Q: What chemical problem does this site pose?

A: The target, an aminotransferase class I/classII large domain-containing protein from malvids, presents greasy side chains and loop backbone among charged residues. A minibinder must cover the former while satisfying the polar groups it buries. All complexes here are modelled, so structures and binding outcomes alike are predictions, not measurements.

Q: The target sequence is: MKGIEYKTNVSRNSNMSKLQAGYLFPEAMHKVVGFYKENTNIIIDTFTSLGYDVYGGKNAPYVWVHFPNQSSWDVFAEILEKTHVVTTPGSGFGPGGEGFVRVSAFGHRENILEACRRFKQLYK

The starting binder is: MTDEEFAEKMAKETIKKFEKMKENPEYENEKLISLDRIKFEDGKFEIDFSEDGKPIRFIFDVN

In silico complex, binder last:
């Protein structure tokens, strides 16, 4: 092995909840939603154009994409292996998330554009 | 599956792919892109969750 080790410590940071949840305060929420709105639209348009059902993206910069007849972990693995993009398997949020992948609009526009280019190539 | 088990599985699969990319010259021009509240820098893989108003952060040392 190349010296890789895992540390699975869970750290909870209540002071960080307000910074990460900035979109929960009215003024901060407006800025967060607006700032990431185009990223969110790019993701929504990408998966909608490929024929997938998408949800979310209105109250937070997270888009949920439904992959019928596939497990969330299988889709996560396929996207990661074939596009080198990390998404979140929806099953991590409970049984209702099975078959979904959560795609975040948090990030630089160039990364969103490139990731979506790869999604279109994979699922065309 | 617990939040910790979920985060660990994500981290293992992502780190495995990252290590393959480092070992394979054909991937030199293709970067790993994370589209979630995930950071991979300075030998750490961090995943942030937000559940019921309390964030939960998992930190995995990869060095």
């Amino acid at each position: 092995m190349k010296g890789i080790e895992y540390k699975t410590n869970v750290s909870r940071n209540s002071n960080m909840s307000k910074l990460q949840a900035g979109y929960l305060f009215p003024e901060a929420m407006h800025k967060v939603v607006g700032f990431y709105k185009e990223n969110t639209n790019i993701i929504i348009d990408t998966f909608t154009s490929l024929g997938y059902d998408v949800y979310g993206g209105k109250n937070a910069p997270y888009v949920w994409v439904h992959f019928p007849n596939q497990s969330s972990w299988d889709v996560f693995a396929e996207i990661l292996e074939k596009t080198h993009v990390v998404t979140t398997p929806g099953s991590g949020f409970g049984p209702g998330g099975e078959g979904f992948v959560r795609v975040s609009a948090f990030g630089h526009r160039e990364n969103i554009l490139e990731a979506c280019r790869r999604f279109k190539q994979l699922y065309k | 599956m617990t939040d910790e088990e979920f985060a660990e599985k994500m981290a293992k699969e992502t780190i495995k792919k990252f290590e393959k990319m480092k070992e394979n010259p054909e991937y030199e021009n293709e970067k790993l892109i994370s589209l979630d509240r995930i950071k991979f820098e300075d030998g750490k893989f961090e995943i942030d969750f937000s559940e019921d108003g309390k964030p939960i952060r998992f930190i995995f040392d990869v060095n």

Each round changes the baseline, the best design so far. What about I33->V and L35->G? Binder I33 lies against target E114, A115 and R118, and L35 against V85, V103, I112, A115 and F119. Both form backbone hydrogen bonds with the target.

A: Computed binding goes down, and no reliable pose emerges. Both replacements remove hydrophobic bulk, and glycine may also loosen the binder's loop, but their effects cannot be separated.

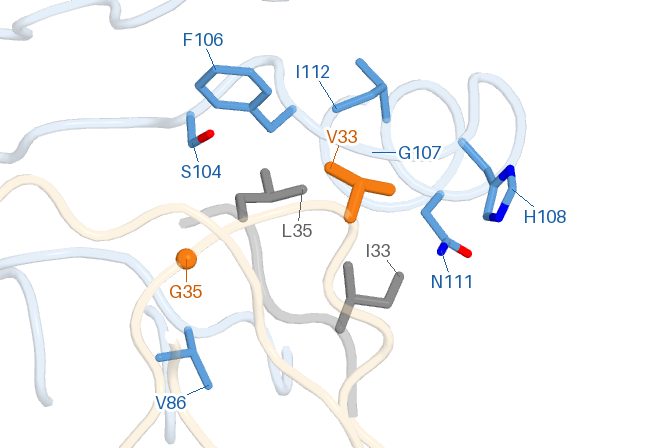
L35->G and I33->V near target V86, S104 and I112, with old side chains gray, new ones orange and target residues blue. Only one of the repeated predictions is pictured each time, with dashes for its possible hydrogen bonds; the text goes by what most predictions agree on, which may be fewer bonds.

Q: Next come F6->A, E8->S and S34->A. F6, on the binder's first helix, contacts target W73, T88, P89 and G92. E8 has no steady partner, and S34 grazes target V86.

A: This is a poorer predicted binder, with no dependable placement. Losing the aromatic ring is a plausible cause, though it is not isolated.

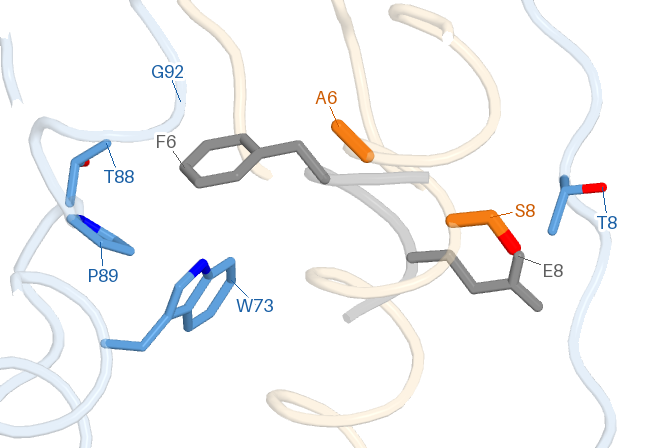
F6->A and E8->S with target W73, T88 and P89.

Q: And Y27->L, R37->K and D61->P? Binder Y27 rests on target H84, R37 hydrogen-bonds to Y62 and touches F106, and D61 forms a salt bridge with K7.

A: Predicted affinity decreases, and the pose is uncertain. Proline removes a charge and could disturb the binder's strand, but any of the replacements might be responsible.

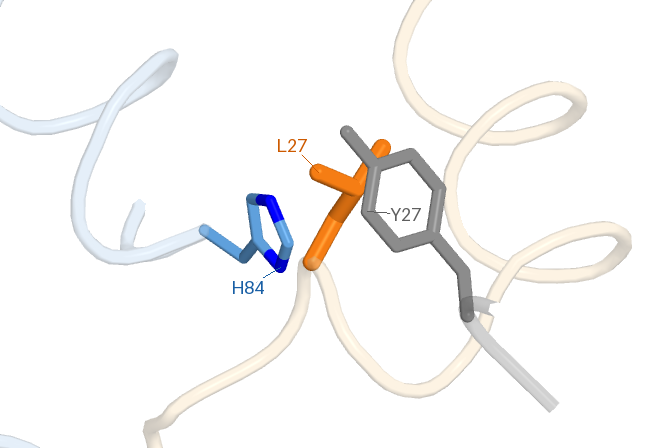
Y27->L beside target H84.

Q: What about E4->I, L35->I and E51->L? Binder E4 touches target T8 and V10, L35 sits in the hydrophobic patch around V103, and E51 has no lasting contact.

A: The variant is predicted to bind more weakly and has no trustworthy pose. Isoleucine branches closer to the backbone than leucine and may fit that patch badly, though the other replacements could matter too.

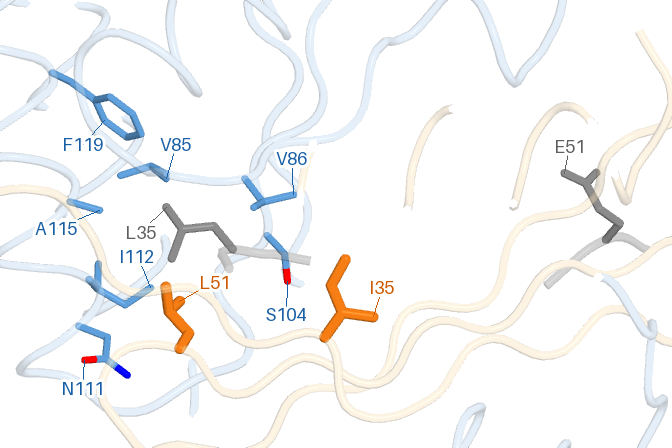
L35->I and E51->L with target V85, I112 and F119.

Q: How do Y27->H, I33->K and D36->S fare? Binder Y27 meets target H84, I33 lies by A115 and R118, and D36 hydrogen-bonds to T88 and pairs with R102.

A: Computed binding falls, leaving the arrangement unresolved. Lysine near target R118 could be repelled, and serine gives up a salt bridge; neither explanation is tested alone.

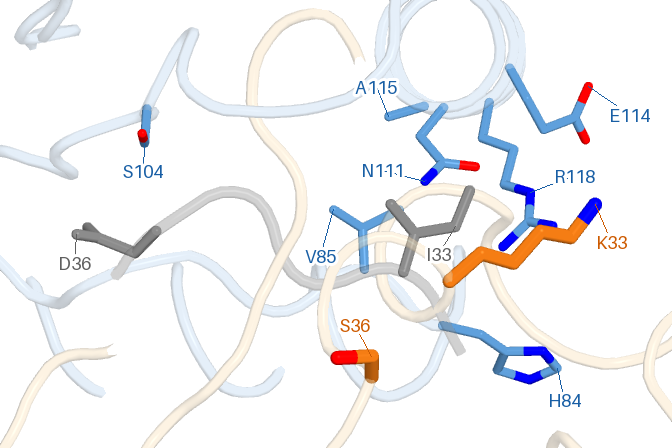
I33->K and D36->S with target S104, A115 and R118.

Q: And T14->I alone? This binder helix residue only brushes target F76, L80 and V86.

A: It makes a poorer predicted binder, without a credible pose. Isoleucine would seem to suit those greasy neighbours, so the contacts offer no explanation.

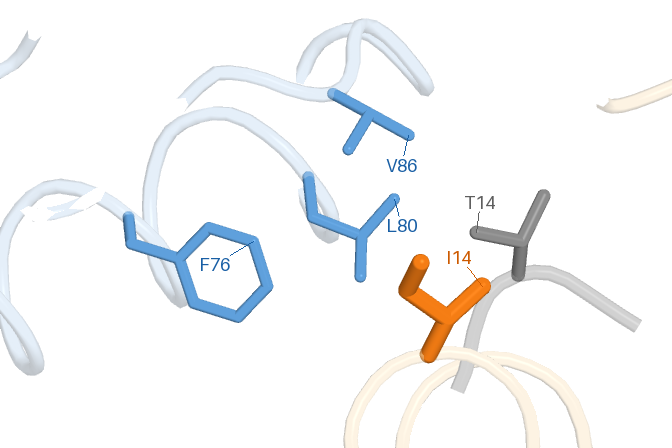
T14->I with target F76, L80 and V86.

Q: What about K9->R, E51->K and P55->T? Binder K9 leans on target W73, E51 lacks a steady partner, and P55 skims R12 and N13.

A: Predicted affinity increases greatly, and all three enter the baseline. The pose shifts: R9 stays on target W73, K51 touches F93 and hydrogen-bonds to the G92 backbone, and T55 has no steady contact. Lysine's long chain and amine plausibly add an anchor, while removing proline may help the binder's strand. The credit belongs to the set.

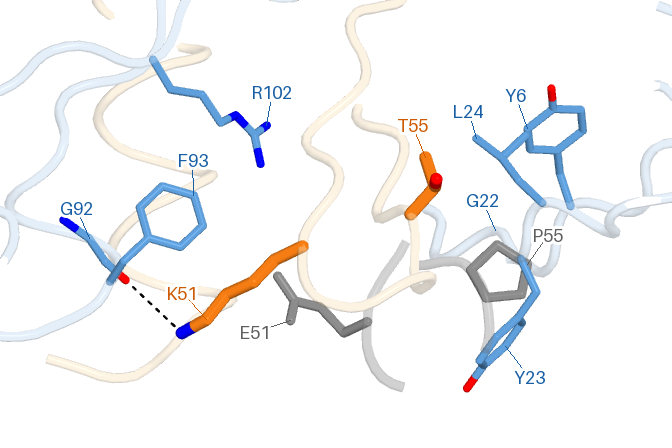
P55->T and E51->K with target G92, F93 and R102.

Q: Next is I56->L, at a binder strand position now without a steady target contact.

A: Computed binding goes up, so L56 is kept. It only grazes target V10, while binder K17 and D36 gain hydrogen bonds to target H84 and T88, and some other contacts disappear. The benefit is probably indirect.

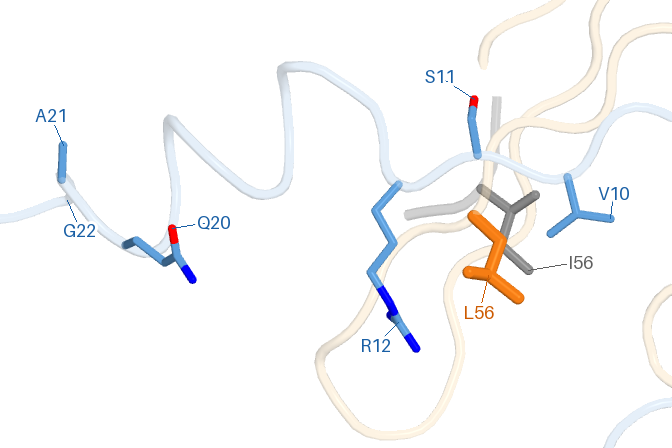
I56->L near target V10, S11 and R12.

Q: And E13->G, I15->F and D36->L? Binder E13 lies on target F76, I15 brushes I4, and D36 hydrogen-bonds to T88 and S104 and pairs with R102.

A: This design is predicted to bind much more weakly. In a shifted pose, G13 just reaches target L80, F15 finds no steady partner, and L36 exchanges its polar bonds for packing on V86 and T87. Glycine may destabilize the binder's helix, but the cause is not isolated.

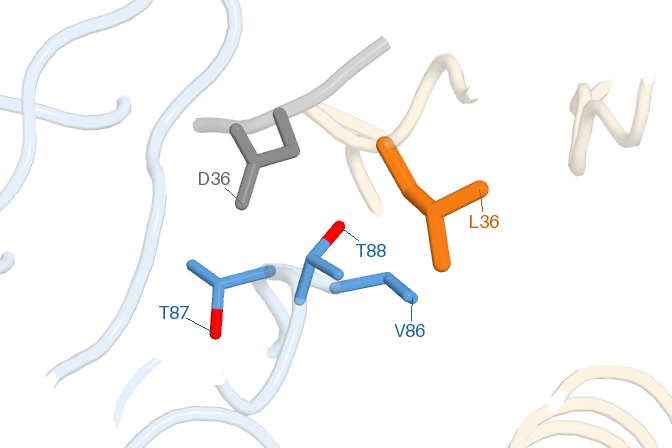
D36->L with target V86, T87 and T88.

Q: What does E30->R do? This binder loop glutamate rests against target H84.

A: Predicted affinity decreases sharply. The pose moves, and R30 forms hydrogen bonds with target K82 and H84 but sits close to R117 and R118. Repulsion between positive charges likely outweighs those bonds.

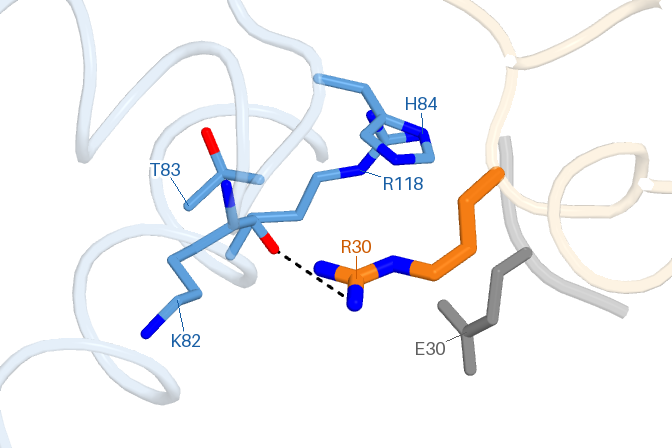
E30->R with target K82, H84 and R118.

Q: And S50->T? The backbone of this binder strand residue hydrogen-bonds to target R102.

A: Computed binding goes down. T50 keeps that bond and adds packing on target Y62, so the contacts do not account for the loss.

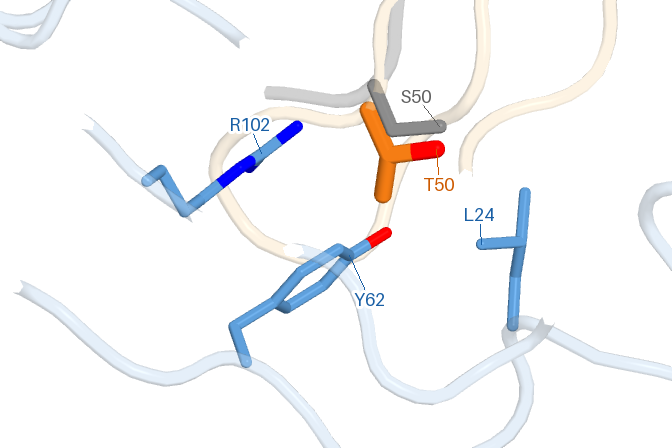
S50->T with target Y62 and R102.

Q: What about F6->Y? The binder's ring sits against target W73, T88, P89 and G92.

A: The result is a far poorer predicted binder. Tyrosine keeps those neighbours and hydrogen-bonds to the target P89 backbone, but the pose shifts. The hydroxyl may be hard to accommodate in a spot that suits a plain nonpolar ring.

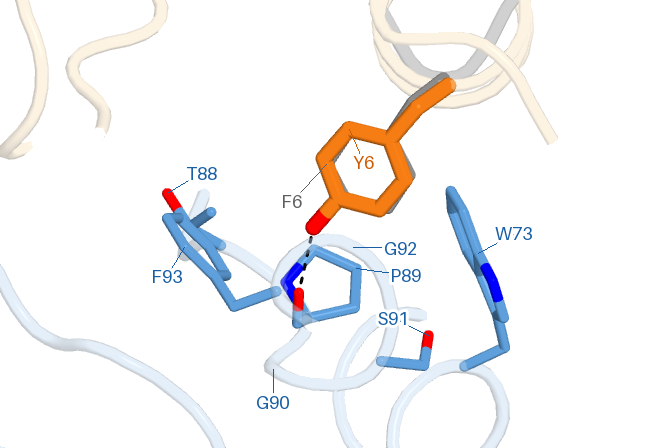
F6->Y with target W73, P89 and G92.

Q: How about R37->K with S50->T? Binder R37 now has no steady target contact, and S50 bonds through its backbone to target R102.

A: Computed binding drops steeply, and the pose changes. K37 also lacks a partner, while T50 retains its backbone bond and both packs against and hydrogen-bonds to target Y62. The loss exceeds that with T50 alone, suggesting that R37 matters in a way its contacts do not show.

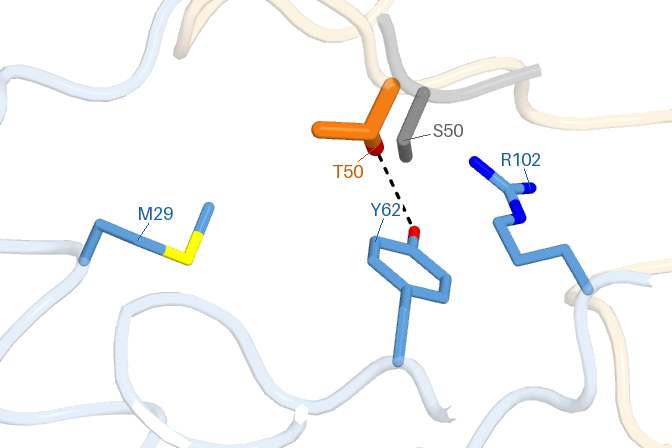
S50->T with target M29, Y62 and R102.

Q: And S34->G, D36->P and S50->T? Binder S34 contacts target V86, D36 has its polar bonds to T88, S104 and R102, and S50 its backbone bond to R102.

A: This combination is predicted to bind more tightly and becomes the baseline. G34 only skims target V86, P36 rests on V86 and T87, and T50 engages Y62 and R102. Leucine at 36 touches the same residues in a variant that fares badly, so packing alone seems insufficient. Glycine and proline may favor a suitable loop shape, although no replacement can claim the gain individually.

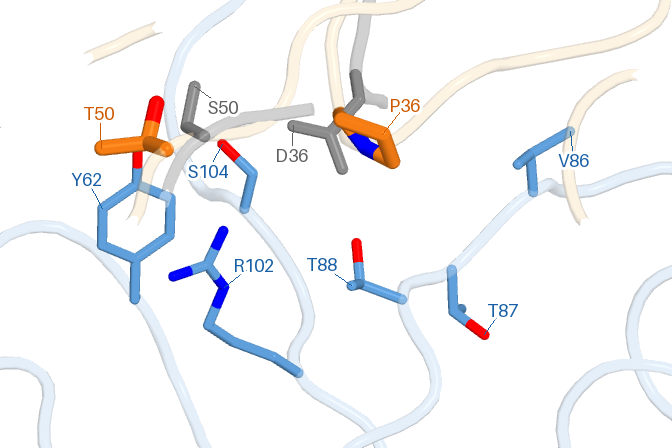
D36->P and S50->T with target Y62, V86, T87 and R102.

Q: What about T14->I with K17->V? Binder T14 now contacts target V86, while K17 lies along L80, E81 and H84 and forms a salt bridge with E81.

A: Predicted affinity increases, and both are carried forward. The pose shifts, with I14 against target F76, L80 and V86, and V17 on L80. A more continuous hydrophobic face probably compensates for the lost salt bridge and for binder E13 approaching target E81. Since T14->I alone does poorly in the starting design, its value appears to depend on V17 or the intervening replacements.

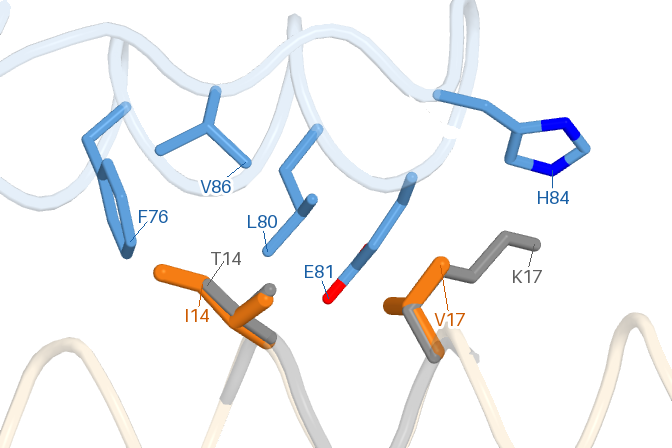
K17->V and T14->I with target F76, L80, E81 and V86.

Q: And Y27->T, where the binder's tyrosine rests on target H84?

A: Computed binding is essentially unchanged, and the baseline keeps Y27. Threonine still touches target H84, and binder L32 gains contact with V86, so a large ring seems unnecessary here.

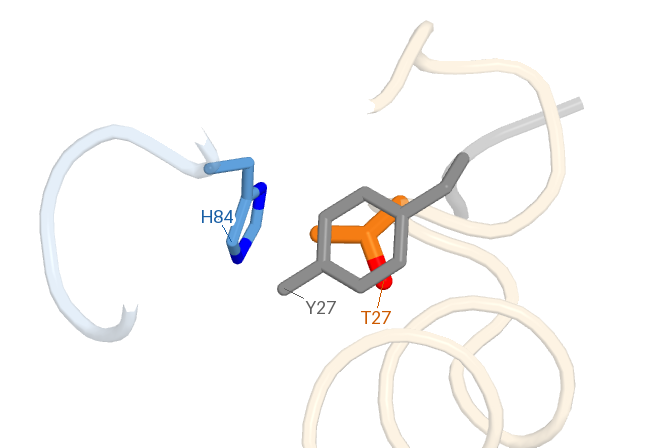
Y27->T beside target H84.

Q: Which design is best overall?

A: The one carrying K9->R, T14->I, K17->V, S34->G, D36->P, S50->T, E51->K, P55->T and I56->L. It is a far better predicted binder than the start, with a confidently modelled interface.

Its sequence is: MTDEEFAERMAKEIIKVFEKMKENPEYENEKLIGLPRIKFEDGKFEIDFTKDGKTLRFIFDVN

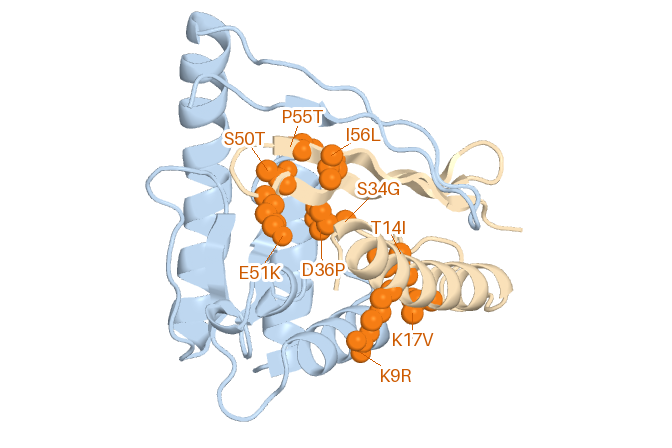
The whole final complex, with the target pale blue, the binder pale orange and side chains that differ from the start as orange spheres.

Q: What does this target want from a binder?

A: The predictions favor a largely nonpolar helix face, with binder F6 and M10 against target W73, T88 and P89, and I14 with V17 covering the patch around L80. They favor a loop whose I33 and L35 form backbone hydrogen bonds with target H84, V86 and S104, while placing hydrophobic side chains by A115 and F119. Binder G34, P36 and T50 are favored as a group, as are R9, K51 and T55, with K51 reaching target F93. Binder position 27 tolerates a smaller residue.

They disfavor tyrosine at binder position 6, arginine at 30 near the target's arginines, and T50 on its own. Variants that alter I33, L35 or R37 also fare poorly, though always alongside other replacements. An added contact counts as progress only when predicted binding improves for the whole design.